User: The target is a DUF4296 domain-containing protein from Marinoscillum.

Target sequence: MKKSFFVILIVLLGSCSKKQTEIPADVLSHDQMVRVLIEVHLLEAKVKKLYIKGDSSQKVYNHFEKMLFEEQEITREQYRRSMEFYVEEIENYKAIYDEVVDSLLARQKAKDIR

Starting nanobody, numbered sequentially along the chain: QLQLVETGGGLVKPGGSLRLSCVVSGFIPKNSLMAWVRQAPGKELEWVSTIVWGDGDTYYEDSVRGRFTISTDNAKNTLYLQMSSLKPEDTAVYYCARLNLEDILEGDGLDPWGQGTQVTVSS

Modelled complex:
Amino acid sequence: MKKSFFVILIVLLGSCSKKQTEIPADVLSHDQMVRVLIEVHLLEAKVKKLYIKGDSSQKVYNHFEKMLFEEQEITREQYRRSMEFYVEEIENYKAIYDEVVDSLLARQKAKDIR
Amino acid sequence: QLQLVETGGGLVKPGGSLRLSCVVSGFIPKNSLMAWVRQAPGKELEWVSTIVWGDGDTYYEDSVRGRFTISTDNAKNTLYLQMSSLKPEDTAVYYCARLNLEDILEGDGLDPWGQGTQVTVSS
Repeated sequence: MKKSFFVILIVLLGSCSKKQTEIPADVLSHDQMVRVLIEVHLLEAKVKKLYIKGDSSQKVYNHFEKMLFEEQEITREQYRRSMEFYVEEIENYKAIYDEVVDSLLARQKAKDIR
Repeated sequence: QLQLVETGGGLVKPGGSLRLSCVVSGFIPKNSLMAWVRQAPGKELEWVSTIVWGDGDTYYEDSVRGRFTISTDNAKNTLYLQMSSLKPEDTAVYYCARLNLEDILEGDGLDPWGQGTQVTVSS
């Protein structure tokens, strides 16, 4: 809107923005981060059940993780950068982690019912 | 129900070769991983090799790299393990397994689905 606007109108449009809305383009959104973390935790737990010893366990995990990231259409670097971004503010990190835990518990209950 | 049948094991001398086969009954989803794992007497299961069904990317445990070759024949729904330069420490029951990311992430994990096939490498 142009200079012909009143100060009051500009203040409303200017929004003090506490929305923390702008995440970097190379960072996953909150919801994407929750979804990816759920799957990473599941993958880590499941790979441990493949009876793979030593360094080979890490190699197999890395392979599955690459497939997971490809399916999610993200890169390992995006994942790493996103973790760095979200851990900088403890309340955001805690909110993400709480959702991850709740979702893992809900998945466990659905599996037990089946 | 999905079934896996392993064959091709036997008794062989050190330096010998065997080809293991795993016939899968049922549909194999695209991007499934197929794996060979083995269990020696008194030891835990050990991962041997993995192949991505359909596109052929392969991965090997370090101790078998260069000696074993994993492959598939999609028309026959069959996974192979060509073993060469066999050593006494390769003695084990060999199992095939199917796994895709959806199965890993949603539930059942890796199960030993067949009875396995015995490989014995001995003088």

Every gain, loss or lack of change discussed here, like every structure, is computed rather than measured.

What does the binder mutation Leu33→Pro do?

Model: Leu33 lies in CDR1. Its contacts are unknown, because the starting design, our parent, cannot be placed reliably on the target. The mutant is expected to be a weaker binder. It has no reliable placement either, though proline may distort the backbone here.

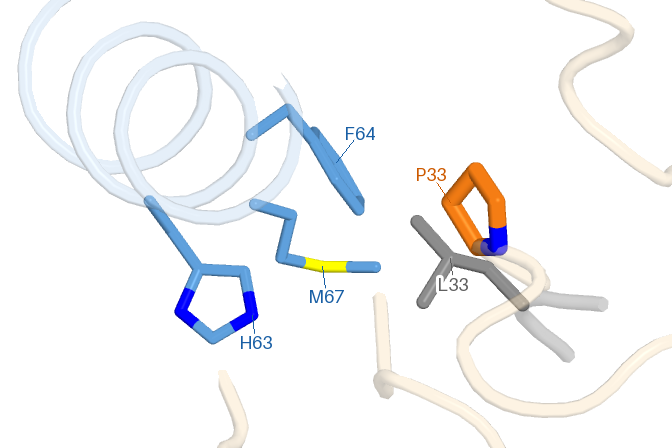
Leu33→Pro, with the old side chain gray, the new one orange, and target His63, Phe64 and Met67 blue. Here and below, any dashes link polar atoms that lie close in one sampled model; the text follows the consensus of the predictions, so the two can differ.

User: What about Leu33→Phe + Val52→Ile + Asn100→Thr?

Model: These sit in CDR1, CDR2 and CDR3, respectively, with no known contacts in the parent. Predicted binding is about the same, so the parent stays. The variant does settle on the target: binder Phe33 rests against target Val60, His63 and Phe64, Ile52 meets target His63, and Thr100 grazes target Phe64. Plausible packing evidently need not bring a gain.

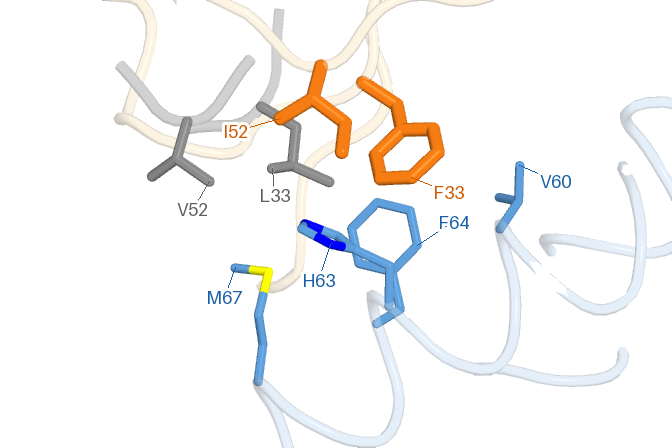
Leu33→Phe + Val52→Ile, with target Val60, His63, Phe64 and Met67.

User: How does Tyr59→Leu + Gly107→Glu + Gly109→Phe fare?

Model: This step replaces a CDR2 tyrosine and two CDR3 glycines, all without assigned partners. A weaker binder is expected. Its position remains uncertain. Losing the glycines could restrict the loop's shape, but no mutation can be singled out.

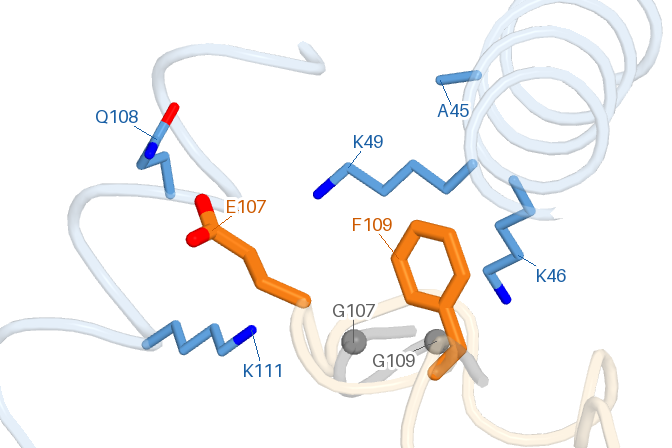
Gly107→Glu + Gly109→Phe, with target Ala45, Lys46, Lys49, Gln108 and Lys111.

User: And Leu33→Ile + Leu99→Glu + Leu110→Phe?

Model: What these leucines touch, one in CDR1 and two in CDR3, is unresolved. The combination is expected to be a weaker binder than the parent. No dependable contacts emerge to explain why, although placing a charge at a formerly hydrophobic position is one possible cost.

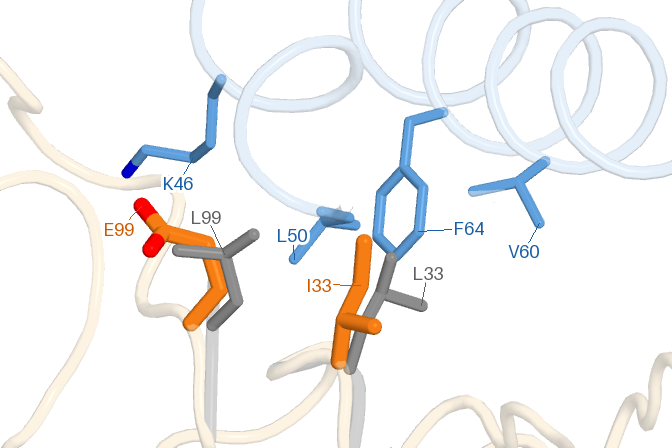
Leu33→Ile + Leu99→Glu, with the parent overlaid on the new pose beside target Lys46, Leu50, Val60 and Phe64.

User: What happens with Tyr59→Phe?

Model: This removes the hydroxyl from a CDR2 residue whose partners are undefined. The variant is expected to bind about as well as the parent and is not kept. Its ring lies against target Lys59 and Val60, and the hydroxyl seems to matter little in this background.

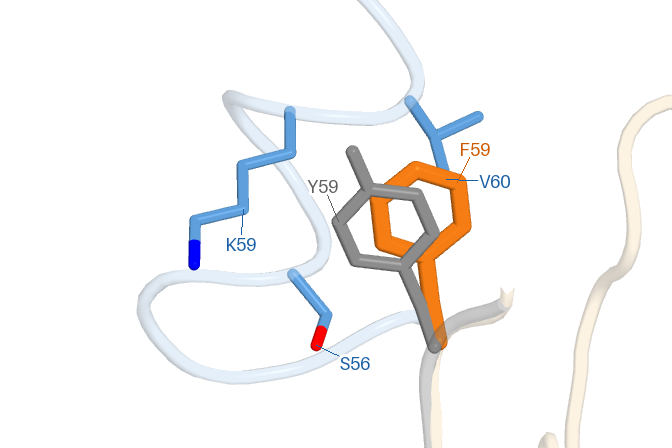
Tyr59→Phe, with the parent overlaid on the new pose beside target Ser56, Lys59 and Val60.

User: And Leu99→Phe?

Model: Leu99, in CDR3, has no established contacts. Neither a stronger nor a weaker binder is expected, so leucine stays. The new ring meets target Leu50 and Phe64, suggesting a hydrophobic patch that accepts an aromatic group without rewarding it.

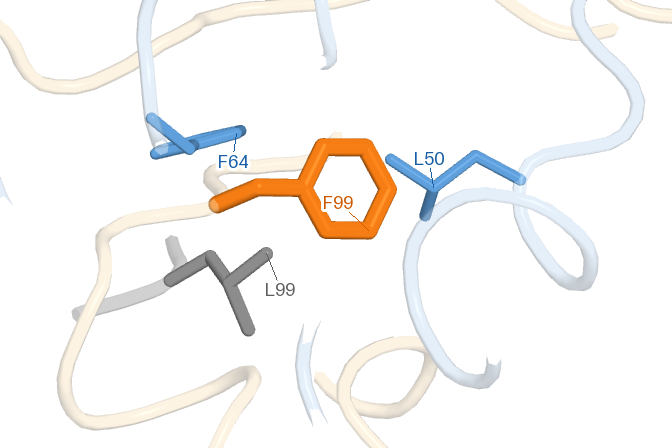
Leu99→Phe, with target Leu50 and Phe64.

User: What does Asp108→Trp do?

Model: It swaps a small CDR3 acid, with no known partner in the parent, for a bulky aromatic. The result is expected to be a weaker binder. Either the lost charge or the added bulk could be responsible, and the complex is too uncertain to tell.

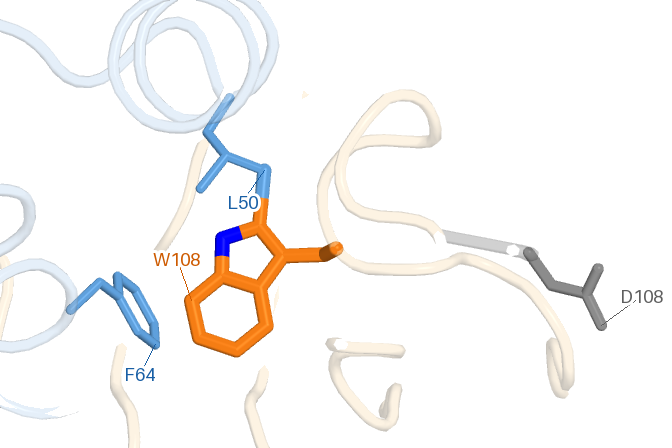
Asp108→Trp, with the parent overlaid on the new pose beside target Leu50 and Phe64.

User: How about Asn31→Leu + Leu33→His + Leu99→Arg?

Model: The first two are in CDR1 and the third in CDR3, again without defined contacts. Together they are expected to make a weaker binder. The variant finds no convincing position on the target, so contacts offer no explanation.

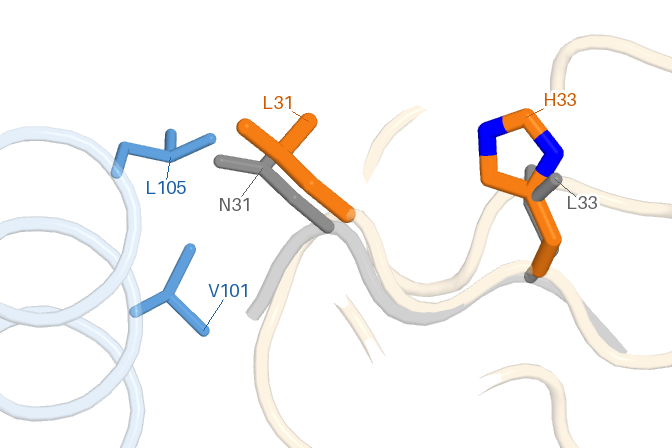
Asn31→Leu + Leu33→His, with the parent overlaid on the new pose beside target Val101 and Leu105.

User: And Tyr59→Arg + Gly109→Thr?

Model: Neither Tyr59 in CDR2 nor Gly109 in CDR3 has an assigned partner. This variant is expected to be a weaker binder, leaving the starting design as the parent. Its placement is also unresolved, so the loss of a ring or of loop flexibility is only a guess at the cause.

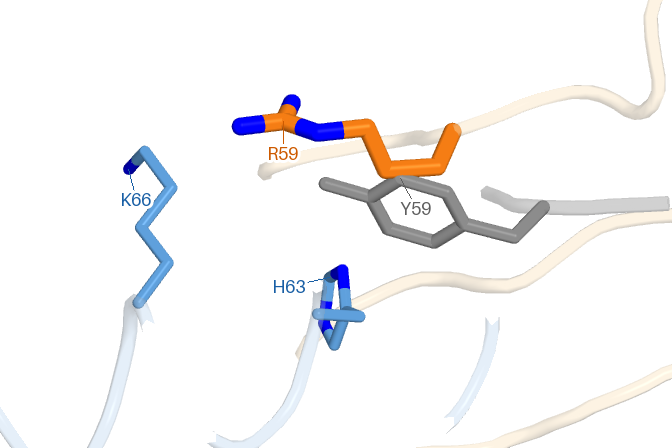
Tyr59→Arg, with target His63 and Lys66.

User: What comes of Glu102→Arg?

Model: This reverses the charge of a CDR3 residue whose contacts are unknown. The mutant is expected to be a much stronger binder and becomes the parent. It now has a defined position, with Arg102 just reaching target Glu71. So light a contact hardly explains so large a gain. More likely, the old glutamate is repelled by this acidic part of the target, whereas arginine complements it.

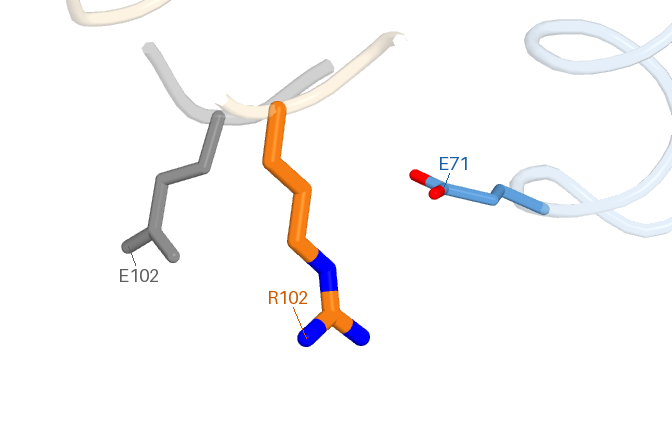
Glu102→Arg, with target Glu71.

User: From that parent, what about Ile104→Leu + Asp111→Gly?

Model: Both are in CDR3. Ile104 lies against target Lys46 and Phe64, while Asp111 makes no lasting contact. A stronger binder is expected, and both mutations carry forward. Leu104 keeps the same partners and Gly111 stays off the target, but binder Asp108 gains a salt bridge to target Arg114. The loop may have shifted, though this step cannot show which mutation helps.

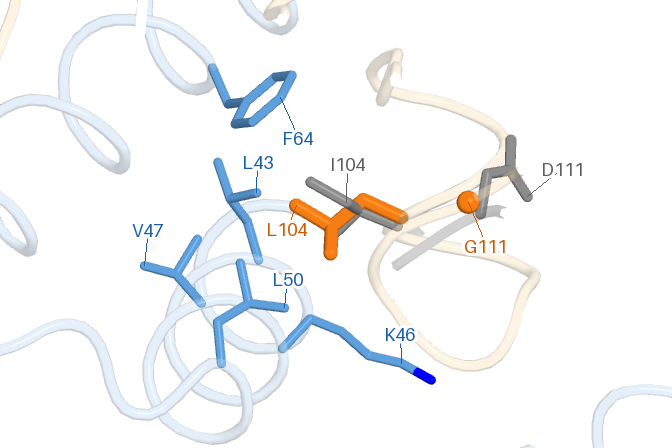
Ile104→Leu + Asp111→Gly, with target Leu43, Lys46, Val47, Leu50 and Phe64.

User: How does Leu99→Phe + Leu101→Asn + Arg102→Asn compare?

Model: In the parent's CDR3, Leu99 touches target Phe64, Leu101 nestles against target Phe64, Met67 and Leu68, and Arg102 now forms salt bridges with target Glu39 and Glu71. The variant is expected to be a much weaker binder and is dropped. It no longer has a reliable position. Asparagine supplies neither leucine's hydrophobic surface nor arginine's charge. Since Leu99→Phe alone is neutral in the starting design, the asparagines are the likelier causes.

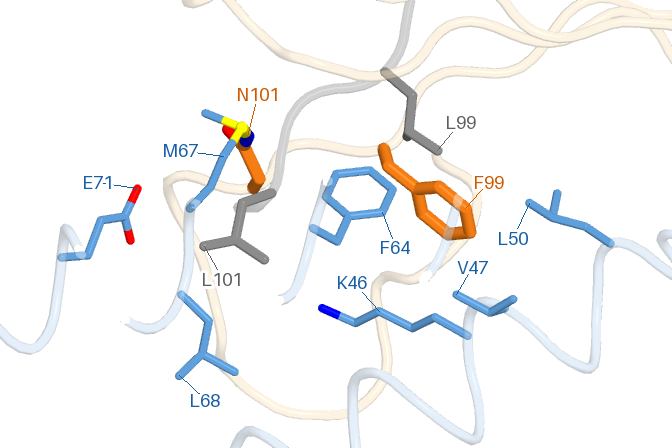
Leu99→Phe + Leu101→Asn, with target residues including Leu50, Phe64, Met67, Leu68 and Glu71.

User: What about Asn100→Ser + Leu104→Ile + Leu110→Phe?

Model: Within CDR3, Asn100 brushes target Phe64, Leu104 meets target Lys46 and Phe64, and Leu110 rests on target Leu50. This combination is expected to be a stronger binder, making it the new parent.

Ser100 still only brushes target Phe64. The restored Ile104 spreads across target Leu43, Lys46, Val47, Leu50 and Phe64, while Phe110 reaches target Ile52 as well as Leu50. The binder's framework Trp47 trades target Leu50 for Ser56, and its Asp108 switches from target Arg114 to Lys49. Fuller hydrophobic packing plausibly explains the gain. Isoleucine cannot take sole credit, since it covers less of this surface in an earlier parent.

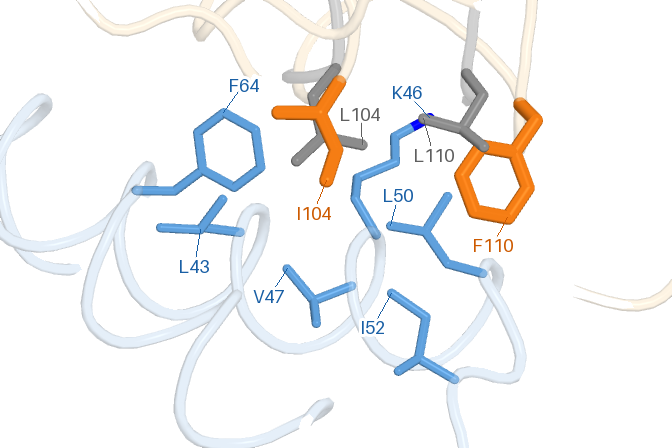
Leu104→Ile + Leu110→Phe, with target Leu43, Lys46, Val47, Leu50, Ile52 and Phe64.

User: What does Arg102→Pro do?

Model: Arg102 pairs with target Glu39 and Glu71. With proline there, a much weaker binder is expected, so arginine stays. Pro102 holds no steady contact. Although binder Leu99 picks up target Phe64, binder Asn31, Ile104 and Asp108 lose target Met67, Val47 and Lys49, respectively. The lost charge pairing is probably compounded by proline reshaping CDR3.

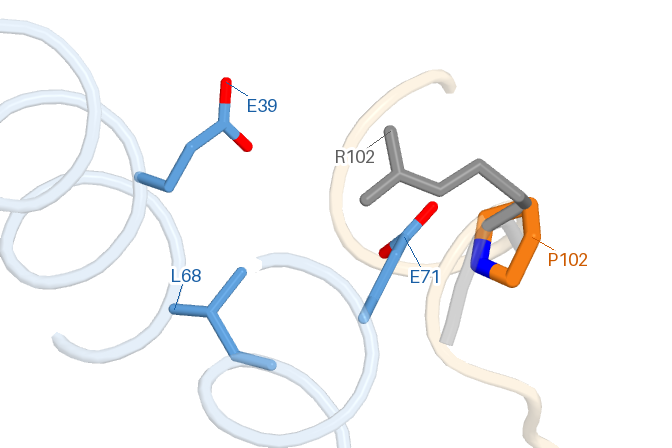
Arg102→Pro, with target Glu39, Leu68 and Glu71.

User: And Val52→Gln + Leu101→Ile?

Model: Val52 in CDR2 touches target His63, and Leu101 in CDR3 contacts target Phe64, Met67, Leu68 and Glu71. The pair is expected to give a much weaker binder and is set aside. Gln52 still meets target His63, but Ile101 keeps only target Phe64. Binder Ile104 also loses target Val47 and Leu50, and Asp108 loses target Lys49. Isoleucine branches closer to the backbone and may fit poorly where leucine reaches outward, though the polar glutamine could share the blame.

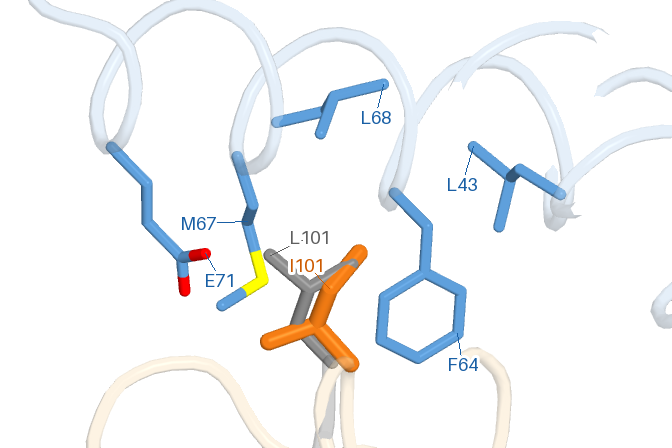
Leu101→Ile, with target Leu43, Phe64, Met67, Leu68 and Glu71.

User: How about Pro29→Ser + Lys30→Ser + Glu106→Gln?

Model: In CDR1, Pro29 has no regular partner and Lys30 skims target Met67. Glu106 in CDR3 lightly touches target Lys111. This variant is expected to be a weaker binder, so the parent stands. Neither serine engages the target, Gln106 keeps the light touch, and binder Phe110 loses target Ile52. A looser CDR1 or reduced attraction to the target's lysine might contribute, but the contacts do not settle it.

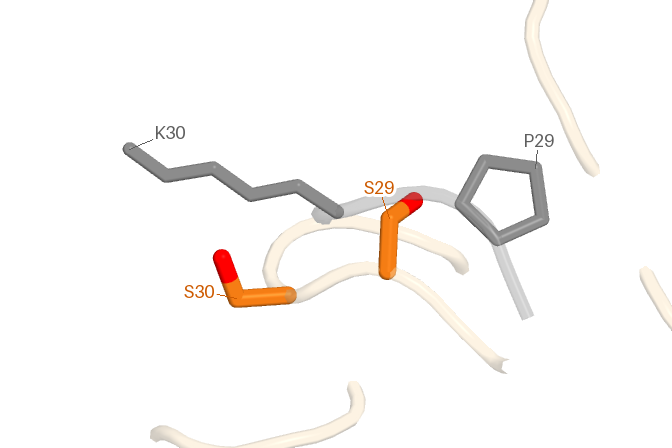
Pro29→Ser + Lys30→Ser, with no target residue near enough to draw.

User: What happens with Gly107→Asp?

Model: The backbone of Gly107, in CDR3, hydrogen-bonds to target Lys46. Aspartate is expected to make a weaker binder and is not kept. The hydrogen bond survives, but binder Ile104 loses target Val47 and Leu50, and Asp108 loses its salt bridge to target Lys49. Glycine probably permits a loop shape that seats its neighbours well.

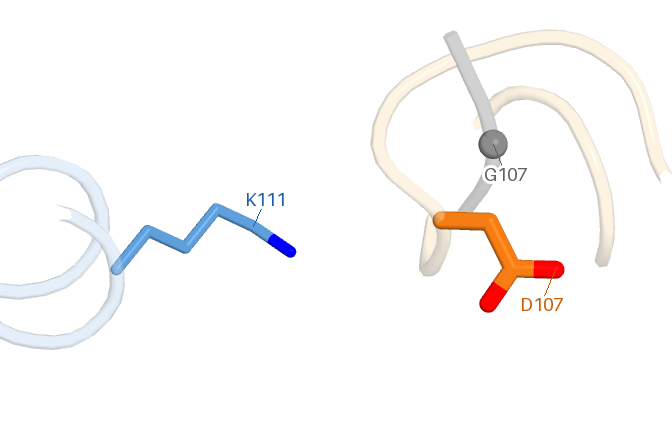
Gly107→Asp, with target Lys111.

User: And Lys30→Met?

Model: Lys30 in CDR1 makes only glancing contact with target Met67. Expected binding is essentially unchanged, and the parent is retained. Met30 makes the same slight contact, as suits a peripheral position. The salt bridge from binder Asp108 to target Lys49 disappears, suggesting that its loss alone does not explain the weaker predictions in earlier steps.

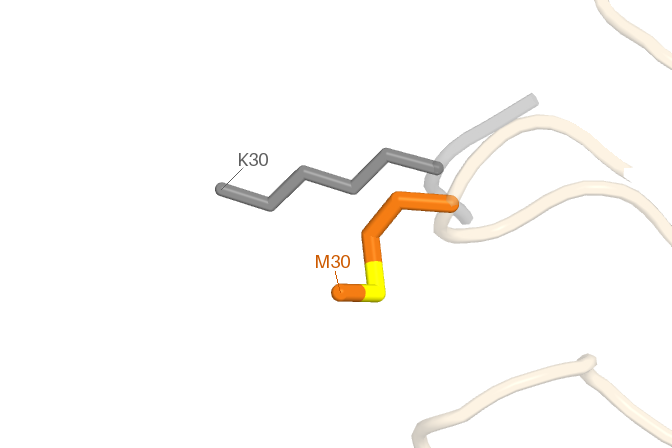
Lys30→Met, with no target residue near enough to draw.

User: Which design comes out best overall, and what does this target want from a binder?

Model: The best carries Asn100→Ser + Glu102→Arg + Leu110→Phe + Asp111→Gly, with position 104 back at its original isoleucine. It is expected to be a much stronger binder than the start, with moderate confidence in the modelled interface.

Final sequence: QLQLVETGGGLVKPGGSLRLSCVVSGFIPKNSLMAWVRQAPGKELEWVSTIVWGDGDTYYEDSVRGRFTISTDNAKNTLYLQMSSLKPEDTAVYYCARLSLRDILEGDGFGPWGQGTQVTVSS

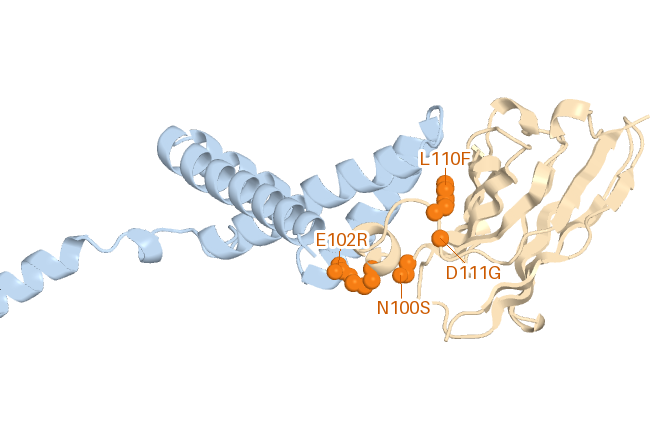
The whole final complex, with the target pale blue, the binder pale orange, and side chains that differ from the start as orange spheres.

The predictions favor a CDR3 that combines hydrophobic packing with complementary charges. The clearest preference is for arginine at binder position 102, facing target Glu39 and Glu71. Leucine at 101 suits the patch around target Phe64, Met67 and Leu68. Binder Ile104 covers target Leu43, Val47, Leu50 and Phe64, Leu105 meets target Leu42 and Leu43, and aromatic Phe110 lies on target Leu50 and Ile52. Glycine at 107 offers its backbone to target Lys46, while acidic Asp108 pairs with target Lys46 and Lys49.

Outside CDR3, the binder's hydrophobic Leu33 and Val52 gather around target His63, which also hydrogen-bonds with binder Asn31 through a backbone contact. The rings of binder Trp47 and Tyr59 extend the interface to target Ile52, Ser56 and Lys59.

The predictions disfavor glutamate or proline at binder position 102, proline at 33, aspartate at 107 and tryptophan at 108. Replacing Leu101 also looks costly, although that evidence comes only from combined mutations.